Biochemist: The target is the autoproteolytic subunit of the translesion error-prone DNA polymerase V from Pseudomonadota, possibly just one domain of it: MLARHIPDPPTLIGPIGVFTARSLPMLAMRAACGFPSPAEDFFREDDRLDLNEKLIANPPATFFAWADCGGSMVDYGIHDGDLLIVDRSINPRPGHTVLVLWEGGYTVKRLAVHANRFILLASKGHPAIVVPDDIELDVWGVVRSNVHFHV

The starting binder is a 125-residue nanobody: QVQLVESGGGLVQTGGSLRLSCAASGRTDSINAMGWFRQAPGKEREFVSSINLIVGKTFYANSVKGRFTISRDNAKNTVYLQMNSLKAEDTAVYYCAASRRLTIGLRPEEGYDYWGQGTQVTVSS

A model of the two together, with the target as the first chain:
């Protein structure tokens, strides 16, 4: 492990505070990738979005963290600089992306099962971690979603 | 909160068999492992067997390996301990336990959050 790049753990921002609801317009159509979509009415009165409602299922248990994974989770859609939305009330299950304490540090992995063992997966080029049967796997929370910033 | 209720204990002769059941109720979607412990008079409580409900892996103490089998109901709210070839030293109160942890740590007893009241198993010659 010391000979490999080990990304810093995601930076925790803290628990969710009190937020003012902001109902913002949502496009009525899905954007196509690869084929142009006809432009139509962009807005309808009932097409509104509040990001707190969309992204935060359990506010007392939800925390924000900055991803700094060194590219280790790009196959799962997480890039450095992303805002991670972590929910501590979700019971971790195979298929979830988790913020986990491993070897004295927090890291982001995909939880999976193979051959009756838990596996912590990362992107291609990063080794998977086979969790021993009888040690405690300390999942701090489930990454419910992430926000990737292009600007 | 999870409640655990054991059943199936009783008196049995050496070489006989008994099947213990443990029914879990309450917030059972939060439990990830279940197991059995036992305590003989004058002794400390000891691990017998466990099953991880997510990966399906089973574990046994050396003293019971090959004689006891842990299994679960398809509904996943009940686990069983099939005890065969019983010996006098198997006499104890048997406790069901459940854990919210994805894996049990190095101390199996410390990894369990919920405990039943126990059921007596007595093996006579």

Numbering each chain sequentially, without an antibody scheme, how does it sit?

Structural biologist: All structures and outcomes here are computed, not measured. The binder's CDR1 residues Asp29 and Asn32 hydrogen-bond to target Asn91 and Arg93. In CDR2, Ile54 and Val55 cover a patch around target Phe118, while Lys57 forms a salt bridge with target Asp133 and Phe59 rests against it. In CDR3, Arg101 pairs with target Glu136, and Leu102 and Thr103 reach Phe118 and the stretch around Leu137. This design is our first reference.

Biochemist: Any binding penalty from Ile104→Tyr?

Structural biologist: Yes, a predicted penalty. This CDR3 isoleucine only grazes target Glu136, and with tyrosine the binder cannot be placed reliably. The ring may be too bulky, but there are no dependable contacts to confirm that.

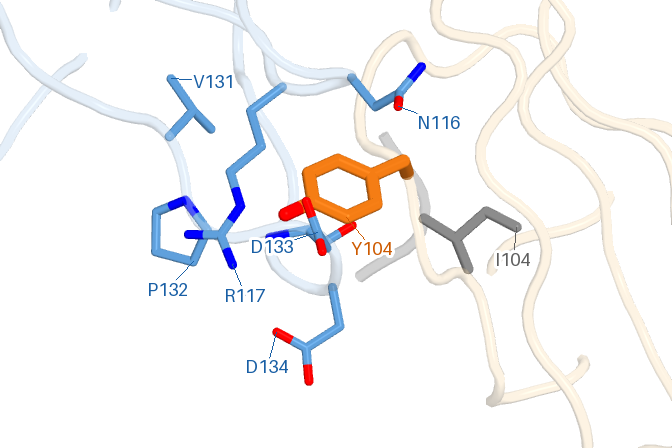
Ile104→Tyr overlaid on the reference pose near target Asn116, Arg117 and Asp133, with the old side chain gray, the new one orange and target residues blue. Each close-up shows one of several predicted models, with close polar atoms joined by dashes; some don't hold up in repeat predictions, and the text doesn't count them.

Biochemist: Good or bad for binding: Asn52→Gly/Leu106→Phe?

Structural biologist: Bad, by prediction. Asn52 in CDR2 brushes target Phe118, and Leu106 in CDR3 brushes target Asp134. The variant has no trustworthy pose. Glycine might loosen its loop, or phenylalanine might crowd its neighbours; the two cannot be separated.

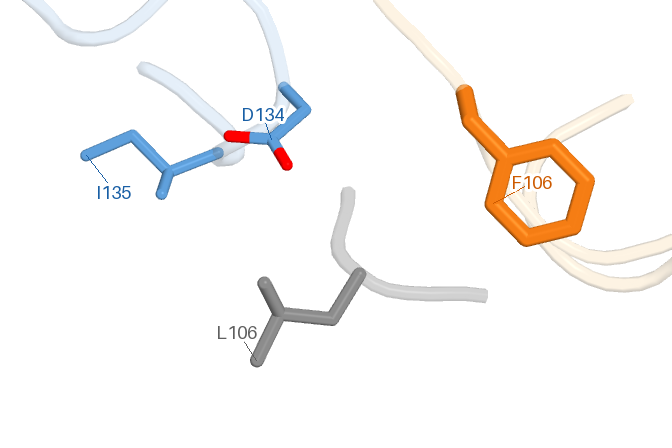
Leu106→Phe overlaid on the reference pose beside target Asp134 and Ile135.

Biochemist: For Asn32→Arg/Gly105→Asp, which way does binding move?

Structural biologist: Downward: predicted binding deteriorates. Asn32 hydrogen-bonds to target Asn91 and Arg93, while CDR3's Gly105 lies lightly against target residues 134 to 136. The variant's placement is uncertain. Either mutation could bring like charges together: arginine near Arg93, aspartate near Asp134 and Glu136.

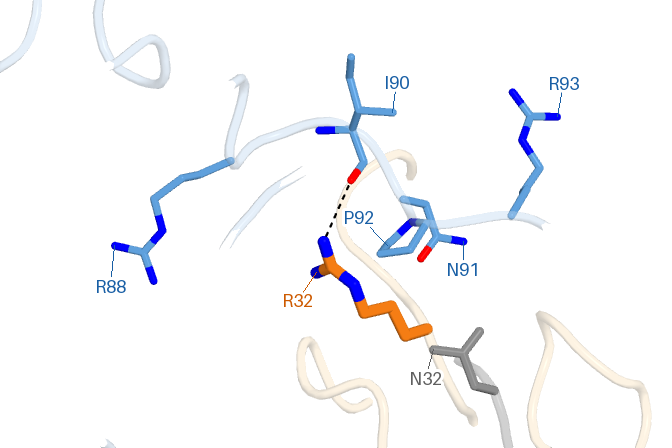
Asn32→Arg near target Asn91, Pro92 and Arg93.

Biochemist: Where does Gly56→Ile/Lys57→Leu land relative to the reference?

Structural biologist: Below it in predicted binding, with no reliable pose. In CDR2, Gly56 skims target Asn116 and Lys57 pairs with target Asp133. Leucine cannot keep that salt bridge, though replacing a flexible glycine with a branched residue could matter too.

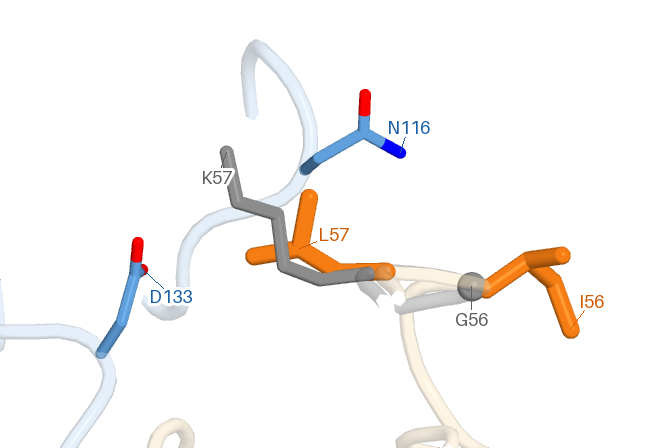
Gly56→Ile/Lys57→Leu overlaid on the reference pose near target Asn116 and Asp133.

Biochemist: Does Thr103→Val/Ile104→Met carry a penalty?

Structural biologist: None; it's a large predicted bonus, and this becomes the reference. Thr103 touches target Phe118 and hydrogen-bonds to the backbone of Ile135 and Leu137. Valine gives that up and lies along Asp134, Ile135 and Glu136. Position 104 goes from marginal contact to a methionine nestled against target Arg117, Phe118 and Asp133, with a backbone-to-backbone hydrogen bond to Asp133.

Binder Leu102 gains a similar bond to target Leu137, and Lys57 bonds to the backbone of target Asn116, though it now sits near the like-charged Arg117. Binder Asn32 loses its bond to Asn91, and Val55 its contact with Phe118. CDR3 seems to reseat itself more snugly, but neither mutation can take the credit alone.

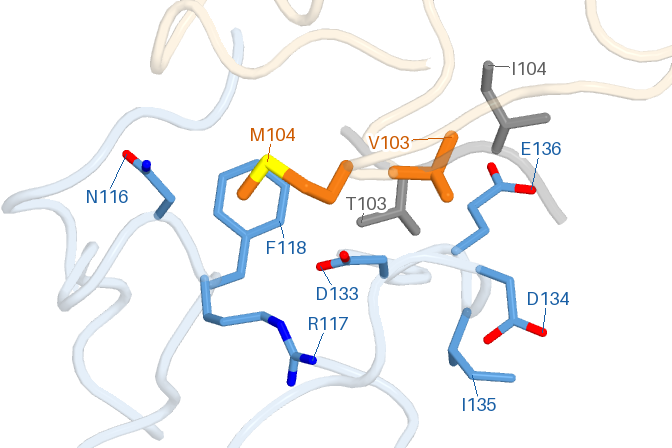
Thr103→Val/Ile104→Met with target Arg117, Phe118 and Asp133 through Glu136.

Biochemist: Is Lys57→Arg good or bad?

Structural biologist: Bad, and the predicted loss is large. Arginine keeps the salt bridge to target Asp133 and stays near Arg117, but loses the hydrogen bond to Asn116's backbone. Binder Leu102 also slips off target Pro92. Charge alone seems insufficient here; lysine's smaller tip may fit better.

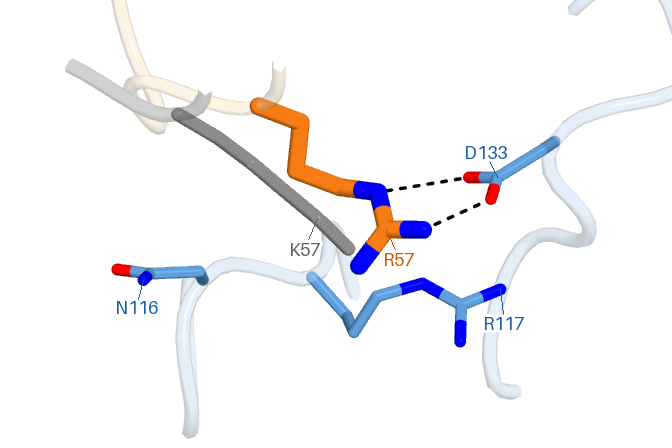
Lys57→Arg among target Asn116, Arg117 and Asp133.

Biochemist: Which direction does binding take with Leu102→Ala?

Structural biologist: Sharply downward in the prediction. This CDR3 leucine sits against target Pro92, Phe118 and Leu137, and with alanine no convincing pose emerges. A methyl group probably leaves that hydrophobic patch unfilled.

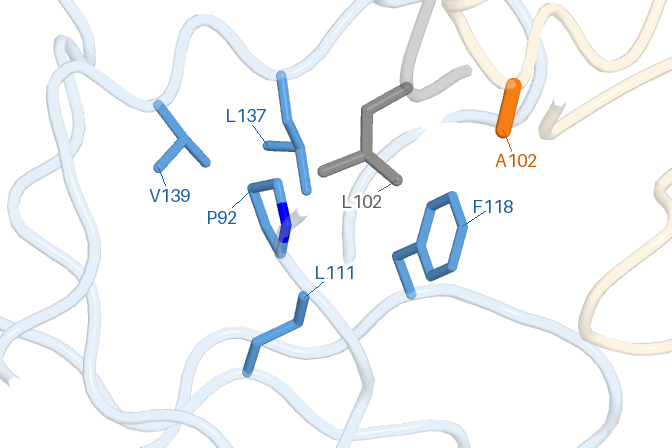
Leu102→Ala overlaid on the reference pose near target Pro92, Phe118 and Leu137.

Biochemist: Where does Arg101→Lys land?

Structural biologist: Far below the reference, as modelled. Arg101 lies against target Glu136 and forms a salt bridge with it, while the lysine variant cannot be positioned with confidence. Since lysine retains the charge, the contacts don't explain such a drop.

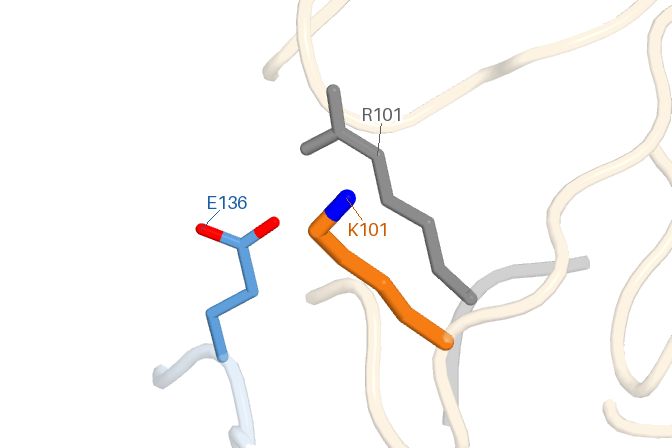
Arg101→Lys beside target Glu136.

Biochemist: Any penalty from Arg101→Lys/Leu102→Tyr?

Structural biologist: Yes, a heavy predicted one, again without a dependable pose. These positions supply the Glu136 salt bridge and the hydrophobic contact around target Phe118. Tyrosine may be too large, but the lysine mutation already fares badly alone in this background, so we can't pin the loss on the ring.

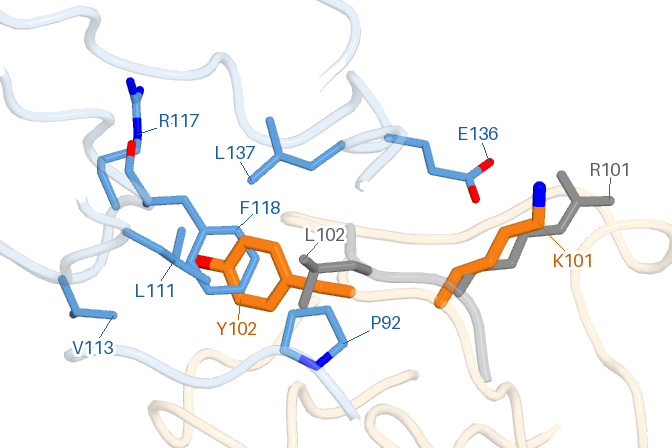
Arg101→Lys/Leu102→Tyr overlaid on the reference pose near target Pro92, Phe118, Glu136 and Leu137.

Biochemist: Good or bad for binding: Glu109→Pro?

Structural biologist: Good, by prediction, and it joins the reference. Neither residue at this CDR3 position makes lasting contact with the target, so contacts offer no explanation. Proline might stiffen the loop in a useful shape, or removing a negative charge might help near an acidic surface.

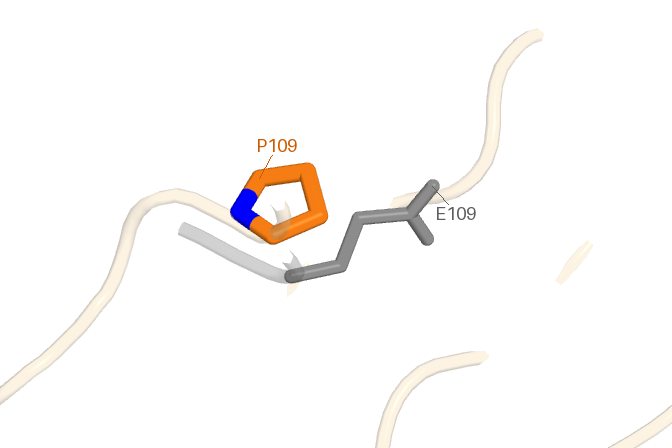
Glu109→Pro, with no target residue close enough to be drawn.

Biochemist: Which way does Met104→Leu shift binding?

Structural biologist: Downward: the model expects weaker binding. Leucine touches the same target Arg117, Phe118 and Asp133 and keeps the backbone bond, so the contacts don't distinguish them. Methionine's unbranched, flexible chain may simply fit more closely.

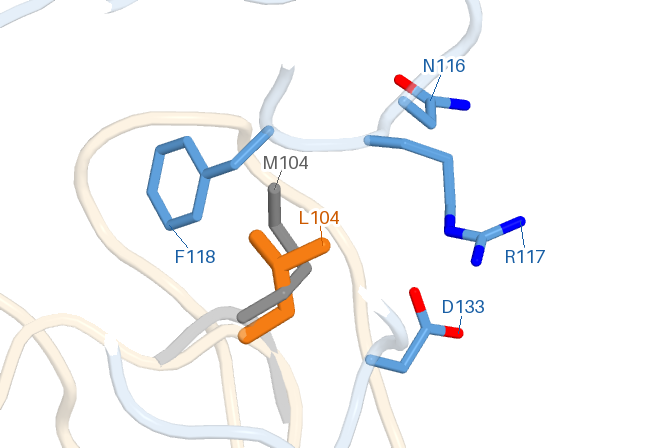
Met104→Leu against target Arg117, Phe118 and Asp133.

Biochemist: Where does Ile54→Val/Arg101→Asn fall against the reference?

Structural biologist: Far below it in predicted binding. The shorter valine keeps target Pro94 and Phe118 but no longer reaches Arg93. Asparagine still touches target Glu136, without the salt bridge. Binder Leu102 loses Pro92, while Asn32 regains its bond to Asn91. Either mutation, or both, could be responsible.

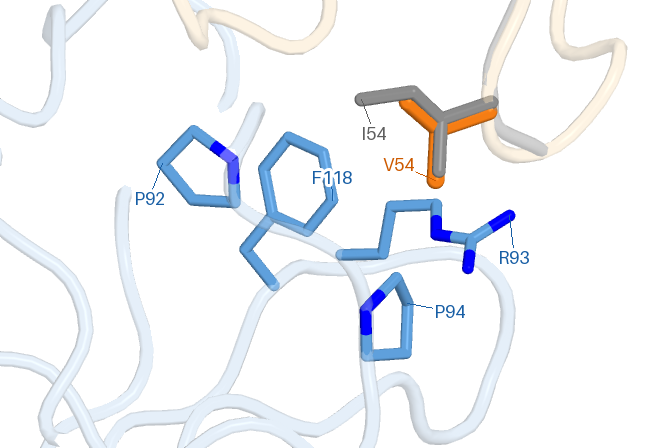
Ile54→Val near target Arg93, Pro94 and Phe118.

Biochemist: Any penalty from Arg101→Lys now that the reference carries Pro109?

Structural biologist: None predicted, and no bonus either, so arginine stays. Lysine keeps both the contact and the salt bridge with target Glu136. The contrast with its earlier result could mean that Pro109 makes the loop more tolerant, or could reflect uncertainty in the modelling.

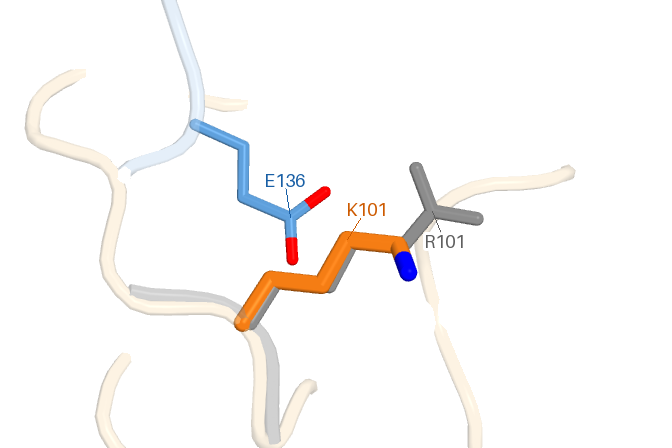
Arg101→Lys next to target Glu136.

Biochemist: Is Val103→Ile good or bad?

Structural biologist: Neither; predicted binding is about the same, and valine stays. Isoleucine lies along the same target Asp134, Ile135 and Glu136, although binder Met104 loses its backbone bond to Asp133. There appears to be room for the extra carbon, but no net reward.

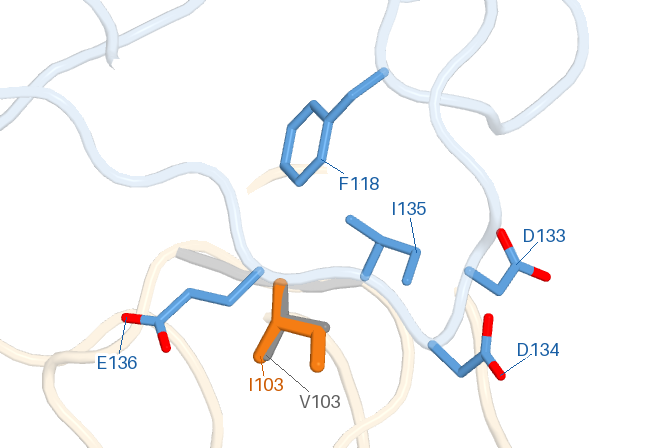
Val103→Ile alongside target Asp134, Ile135 and Glu136.

Biochemist: For Asn32→Tyr, which way does binding go?

Structural biologist: Upward: predicted binding improves, and this becomes the reference. Tyrosine keeps the hydrogen bond to target Arg93, adds one to the backbone of Pro92 and leans against that proline. Binder Asp29 also gains a bond to target Asn91. Aromatic rings pair well with proline, so tyrosine probably helps by adding surface while retaining polar bonding.

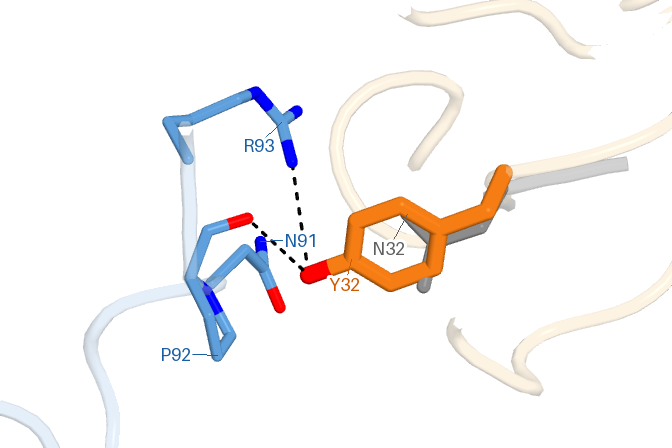
Asn32→Tyr with target Asn91, Pro92 and Arg93.

Biochemist: Which design comes out best overall?

Structural biologist: The one carrying Asn32→Tyr/Thr103→Val/Ile104→Met/Glu109→Pro. Its modelled interface is confident, and its predicted binding is far better than the start's.

Its sequence is: QVQLVESGGGLVQTGGSLRLSCAASGRTDSIYAMGWFRQAPGKEREFVSSINLIVGKTFYANSVKGRFTISRDNAKNTVYLQMNSLKAEDTAVYYCAASRRLVMGLRPPEGYDYWGQGTQVTVSS

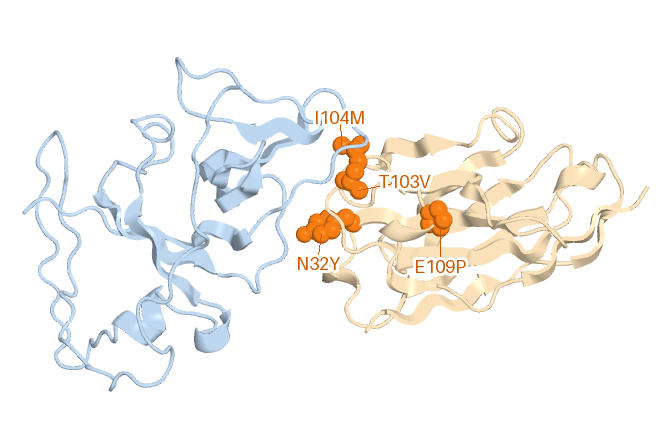
The final complex, with the target pale blue, the binder pale orange and side chains that differ from the start as orange spheres.

Biochemist: So what does this target want from a binder?

Structural biologist: The predictions favor hydrophobic cover around target Phe118 from binder Ile54, Leu102 and Met104, with valine or isoleucine at 103. Backbone hydrogen bonds hold CDR3 in place, from Leu102 to target Leu137 and from Met104 and Gly105 to target Asp133. The target's acidic residues suit positive partners: lysine at 57 for Asp133, and arginine at 101 for Glu136, with lysine matching it only in the Pro109 background. Tyrosine at 32 suits target Pro92 and Arg93, and proline is favored at 109, away from the interface.

They disfavor alanine at 102, arginine at 57, and leucine or tyrosine at 104. Removing either positive charge or putting aspartate at 105 also looks risky, although those mutations appear only in pairs.